Tuning a nanobody against a Chloroflexota repeat protein

The starting design is a 122-residue nanobody that has no reliable placement on its target, a secreted repeat protein with a Y-X4-D motif from a Chloroflexota bacterium. All structures here are computed, and every binding effect is a prediction drawn from them, not a measurement.

Target: MGTLLVAASNGHTLYTFNSDTLGVSNCKSGCSSTWPPLSVPAGVTPSGGAGVTGPLGTITRDDGSLQVTYKGLPLYFFHGDSKPGDTNGNYTGWKLVKP

Starting nanobody: QVQLQESGGGLVQPGGSLRLSCSASGSISRIYLMGWYRQALGKQRELVANIFDNGRPYYIDSVKGRFTISRDNAKNMVYLQMNSLKPEDTAVYFCNALPLIYIPSPNGGGYWGQGTQVTVSS

Numbering runs sequentially along each chain, with no antibody scheme. Substitutions are always made in the parent, meaning the best nanobody so far.

Does R30S+I103G leave predicted affinity intact? No, it drops. CDR1 loses a positive charge and CDR3 a hydrophobic side chain, but neither design settles on the target, so contacts cannot explain the decline.

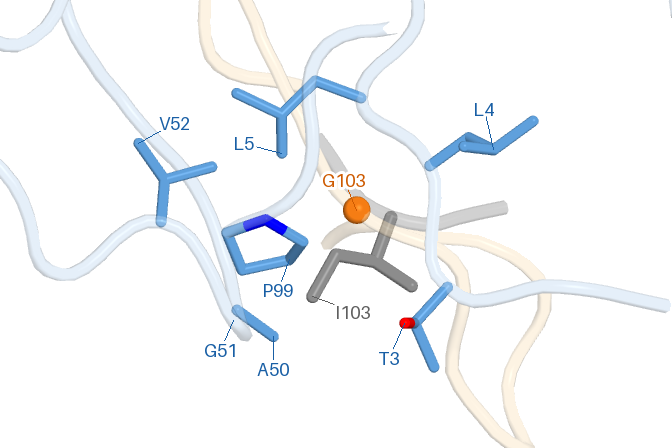
I103G, with the old side chain gray, the new residue orange, and target residues including T3, L5 and V52 blue. These views use one predicted model apiece and draw its polar contacts as dashes; the discussion ignores those that don't recur across predictions.

Which is predicted to bind more tightly, S29Y+D53N+P99K or the parent? The parent. The variant adds an aromatic ring to CDR1, neutralizes a CDR2 charge and trades a rigid CDR3 proline for lysine. Its placement remains uncertain, as does the cause.

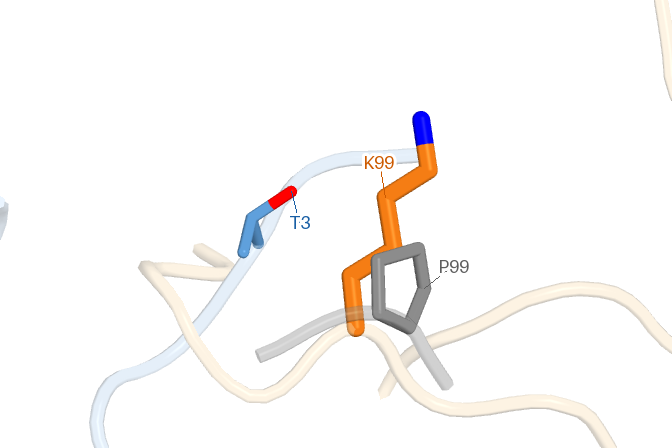
P99K near target T3, with the old binder laid onto the new pose.

Would Y111D strengthen the nanobody's grip? Yes, modeled binding improves, and this variant becomes the parent. The nanobody now takes a definite position, with CDR3 bonding to the backbone of target loops. Its D111, also in CDR3, makes no consistent target contact, so the benefit may be indirect.

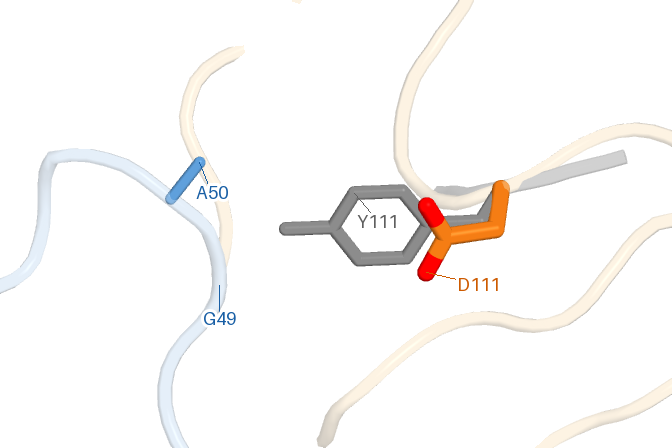
Y111D with target G49 and A50.

Suppose R30E+L98I+I101L is introduced: what happens to binding? It probably weakens sharply. In the parent, R30 hydrogen-bonds to target S47 and G48, L98 touches target A8, and I101 nestles against target L5, L14 and L38. The variant has no dependable pose, and either the charge reversal or the reshaped CDR3 side chains could be responsible.

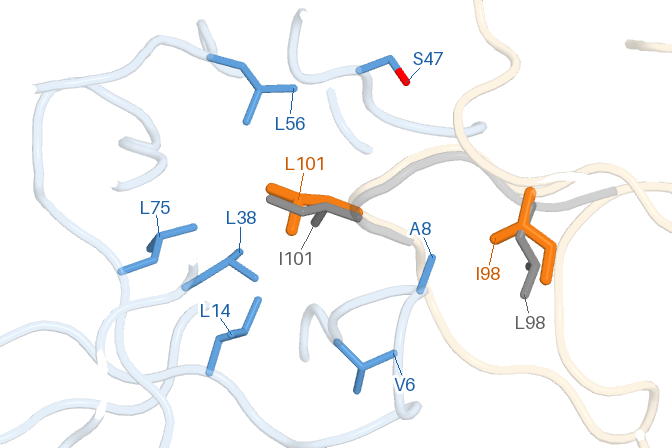
I101L and L98I among target A8, L14, L38 and L56.

Can N54S+L100V out-bind the parent? Yes, in the prediction it can, and both substitutions carry forward. Binder V100 keeps the leucine's backbone hydrogen bonds to target A8 and S47 and its packing against V40 and P46, but no longer reaches target V68. Position 54 in CDR2 has no stable contact before or after. Valine may fit more comfortably, though neither substitution is tested alone.

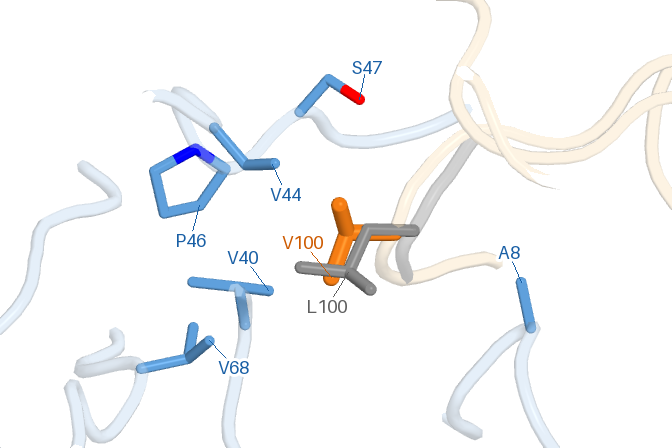
L100V beside target V40, P46 and V68.

What does F52W do to target engagement? It probably weakens it greatly. In CDR2, F52 rests against target S9, whereas the larger tryptophan finds no lasting partner. Binder R30 also loses its bond to target G48, and binder Y32 leaves target V44, suggesting that these surroundings accommodate the bigger ring poorly.

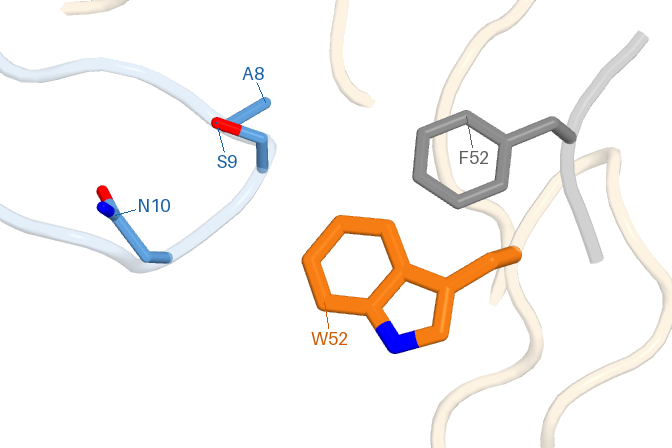
F52W near target A8, S9 and N10.

Does Y32N+I103T preserve affinity? No, predicted affinity falls steeply. In CDR1, N32 exchanges tyrosine's packing against target V44 for hydrogen bonds to T45 and S47. Binder I103 spans target T3, L5, G51, V52 and P99, while threonine reaches only T3. Losing that hydrophobic coverage plausibly contributes.

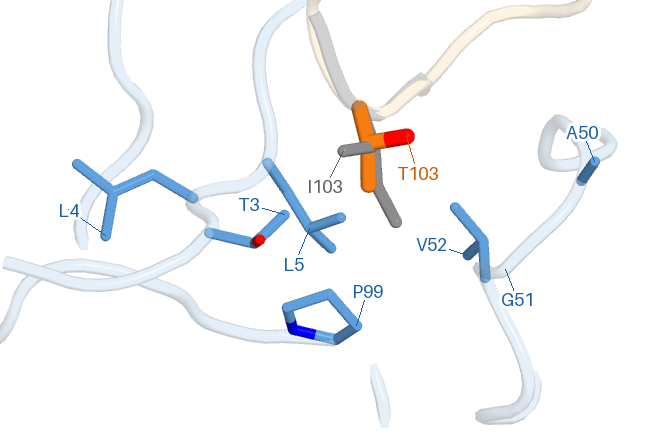
I103T with target T3, L5, G51, V52 and P99.

Between P99I+V100I+Y102M and the parent, which should bind more tightly? The parent, by a wide predicted margin. Its P99 lies along target S47, G48 and G49, its V100 bonds to target A8 and S47, and its Y102 covers target V6 through A8. Changing all three leaves no reliable pose, perhaps because they help shape CDR3 for backbone pairing.

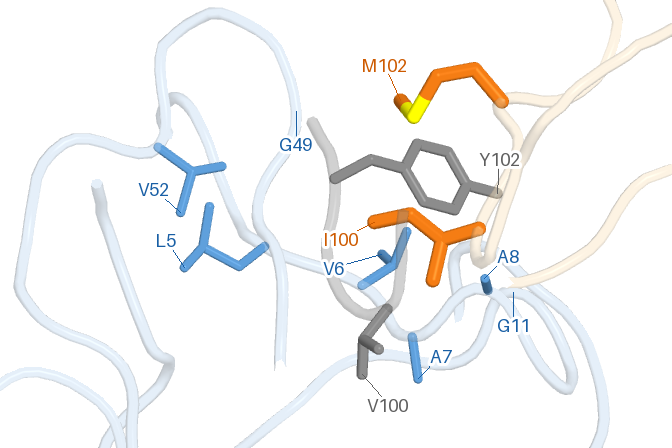
V100I and Y102M near target V6, A7 and A8, with the variant laid onto the parent's pose.

Would Y32N alone tighten the grip? No, the modeled grip weakens. Asparagine gives up target V44 to touch P46 and bond to the backbone of T45 and S47. Binder F52 and R56 gain contact with target P41, but binder I101 loses target L5 and L38, and binder V100 loses a bond to target S47. The cost to CDR3 seems to outweigh the gains in this parent.

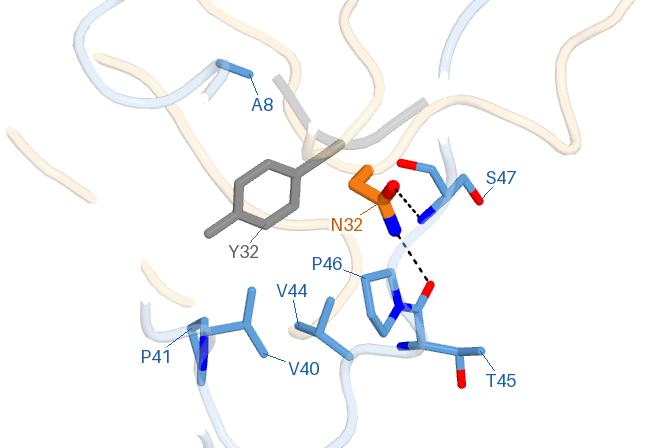
Y32N beside target V44, T45, P46 and S47.

If I101L+P104R is introduced, what becomes of binding? It likely gets much weaker. The pair reshapes the side chain facing target L5, L14 and L38 and replaces the proline resting on target V6 with a flexible, charged residue. No trustworthy placement emerges, and the two effects cannot be separated.

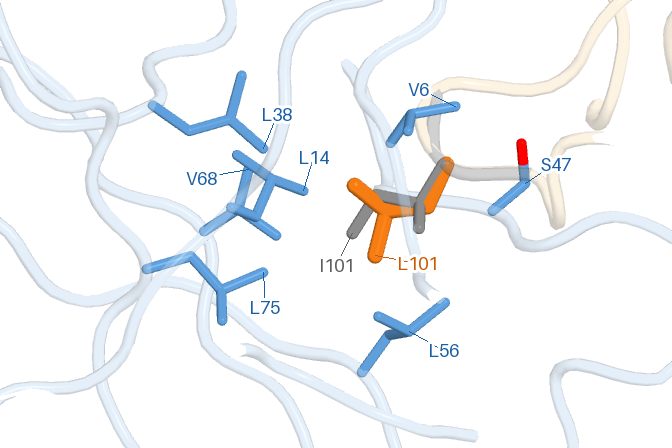
I101L among target L14, L38, L56 and L75.

Can P99Q+V100E+I101T bind better than the parent? No, it is predicted to fall far short. Three nonpolar CDR3 residues turn polar or charged, and the pose becomes uncertain. Target V40, P46, L14 and L38 probably offer such groups little to replace the water they shed on burial.

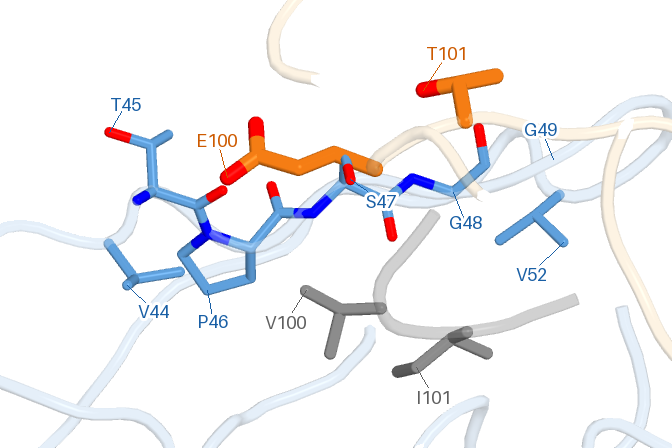
V100E and I101T near target P46, S47 and G48, with the variant overlaid on the parent's pose.

What follows for engagement from Y32I+D53E? Probably a large loss. The ring that meets target V44 is removed, and the CDR2 aspartate that just grazes V44 is lengthened. With no clear placement for the variant, the cause stays unresolved.

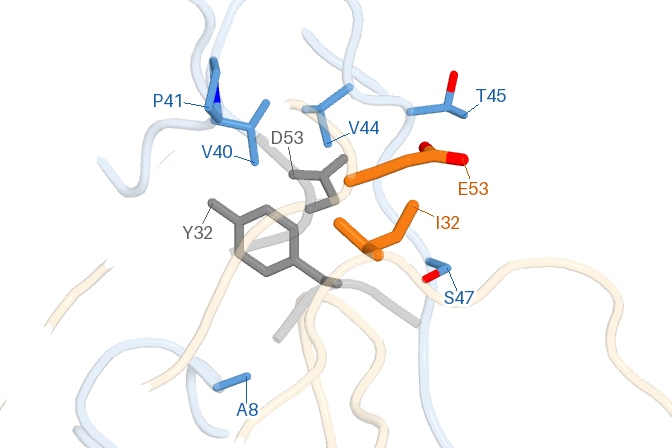
Y32I and D53E near target P41, V44 and T45.

Does S29F leave affinity intact? No, computed affinity drops sharply. Neither side chain at this CDR1 position holds a target contact, but neighboring R30 loses its hydrogen bonds to target S47 and G48. The bulky ring may shift the loop.

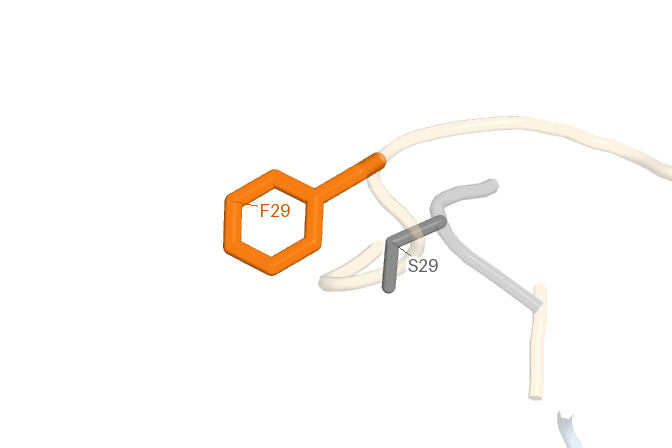
S29F, with no target residue close enough to draw.

Set L98S+I101T beside the parent: which binds more tightly? The parent is predicted to, by far. Small hydroxyl-bearing side chains replace those covering target A8, L5, L14 and L38. The nanobody no longer settles in place, consistent with lost hydrophobic packing.

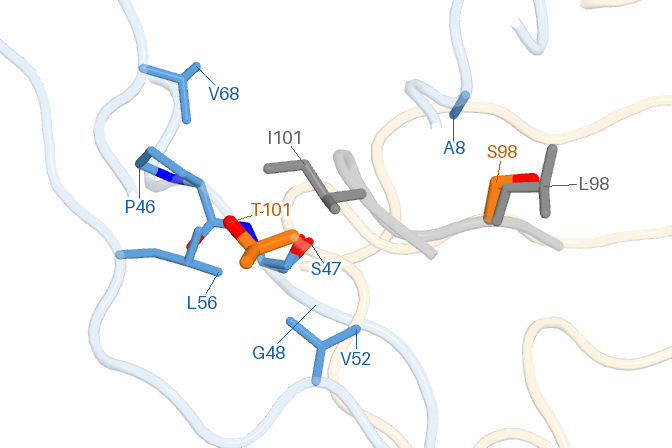
I101T and L98S near target A8, S47 and L56, with the variant laid onto the parent's pose.

Would I101T by itself strengthen the grip? No, predicted binding is much weaker, and the pose is again unreliable. Threonine branches like isoleucine but is shorter and polar, so target L5, L14 and L38 appear to need a larger, fully nonpolar partner.

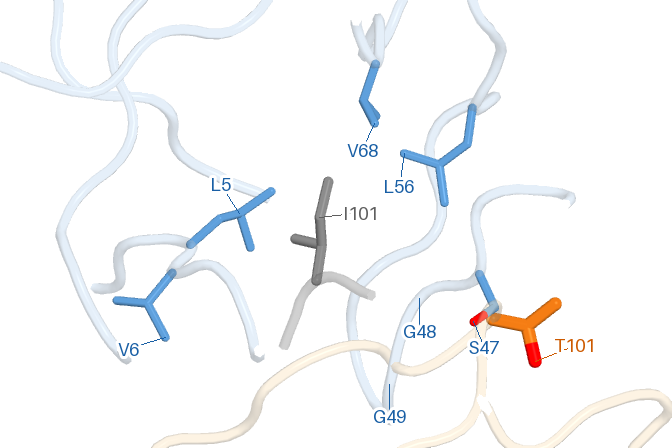
I101T near target L5, V6 and L56, with the variant overlaid on the parent's pose.

Suppose Y32N+F52W+I101L is introduced: how does binding respond? It likely improves greatly, and this variant becomes the parent. Binder N32 releases target V44, touches P46 and hydrogen-bonds to T45 and S47. Binder W52 covers target V40, P41 and V44, whereas phenylalanine meets S9. Binder L101 keeps the backbone bonds to target S47 and G49, while its packing shifts from target L5, L14 and L38 to L56, Y70 and L75. Some contacts go, including that of binder V100 with target V40.

Y32N and F52W each hurt alone, and I101L appears earlier only in losing combinations, so the substitutions seem to cooperate. Perhaps the smaller residue at 32 makes room for tryptophan, and leucine suits the adjusted fit.

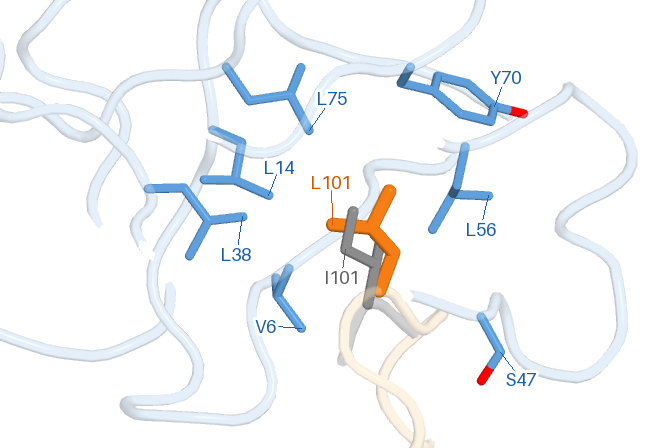
I101L among target L14, L38, L56, Y70 and L75.

Can W52M+S54N+V100I out-bind this parent? No, its predicted binding falls far short. Methionine loses tryptophan's hold on target V40, P41 and V44, and binder residue 54 moves from target G43 and V44 to P41. Binder I100 keeps its backbone bonds and gains target V40, but CDR1 loses contacts. The missing ring is a plausible cause, though it is not isolated.

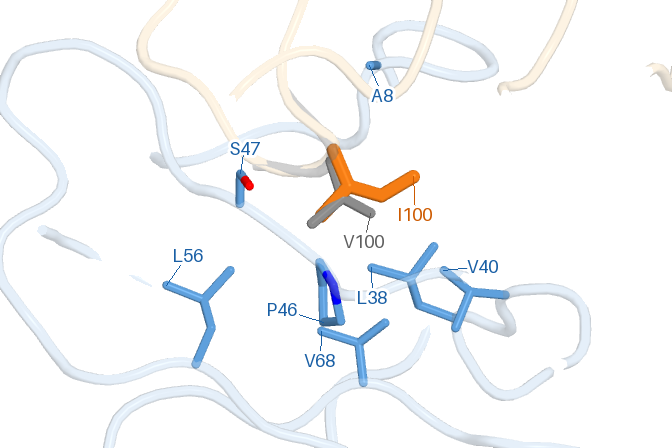
V100I beside target A8, V40 and P46.

What does V100Q mean for engagement? Probably a much weaker hold. Glutamine retains the backbone bonds to target A8 and S47 and adds contact with V40 and V68. However, binder R30 and D53 lose their contacts with target T45, and binder L33 leaves target S9. A longer, polar side chain in this nonpolar spot may unsettle the neighboring loops.

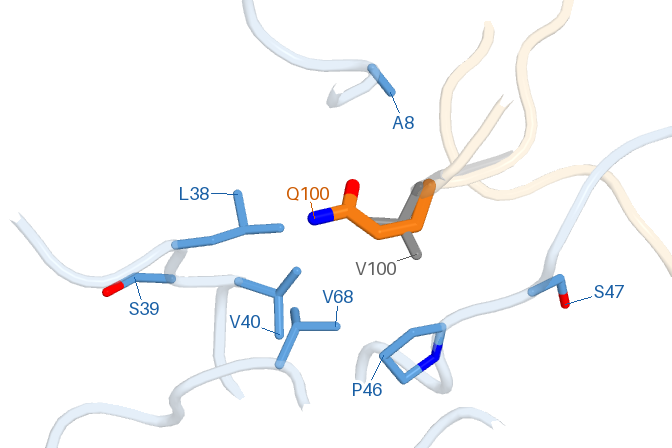
V100Q beside target V40, P46 and V68.

The best design overall is Y32N+F52W+N54S+L100V+I101L+Y111D, with a confidently modeled interface and far better predicted binding than the start.

Final nanobody: QVQLQESGGGLVQPGGSLRLSCSASGSISRINLMGWYRQALGKQRELVANIWDSGRPYYIDSVKGRFTISRDNAKNMVYLQMNSLKPEDTAVYFCNALPVLYIPSPNGGGDWGQGTQVTVSS

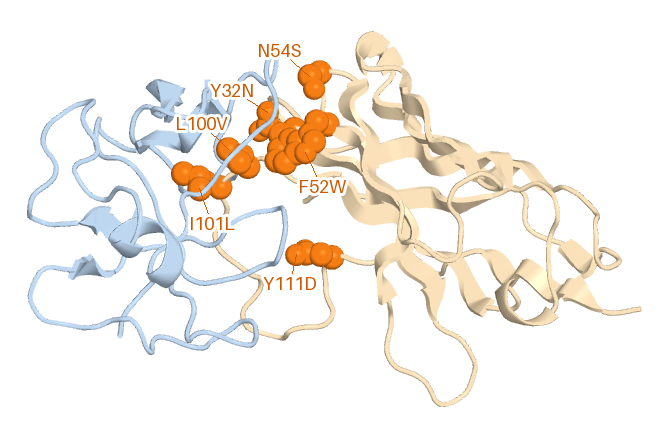
The final complex, with the target pale blue, the binder pale orange and side chains changed from the start as orange spheres.

The predictions favor a CDR3 whose backbone at positions 100 to 102 pairs with target V6, A8, S47 and G49. Its side chains are best kept largely hydrophobic: compact valine at 100, leucine at 101 against target L56, Y70 and L75, tyrosine at 102 over target V6 through A8, and isoleucine at 103 against target T3 and L5. Binder L98, P99 and P104 flank this stretch, and aspartate is preferred to tyrosine at 111 despite making no lasting contact.

Along target V40 through S47, the models favor a small hydrogen-bonding residue at binder position 32 and a broad aromatic ring at 52, a gain seen only when N32, W52 and L101 come together. They disfavor polar side chains at 100 and 101, a bulky ring at 29, and either Y32N or F52W on its own.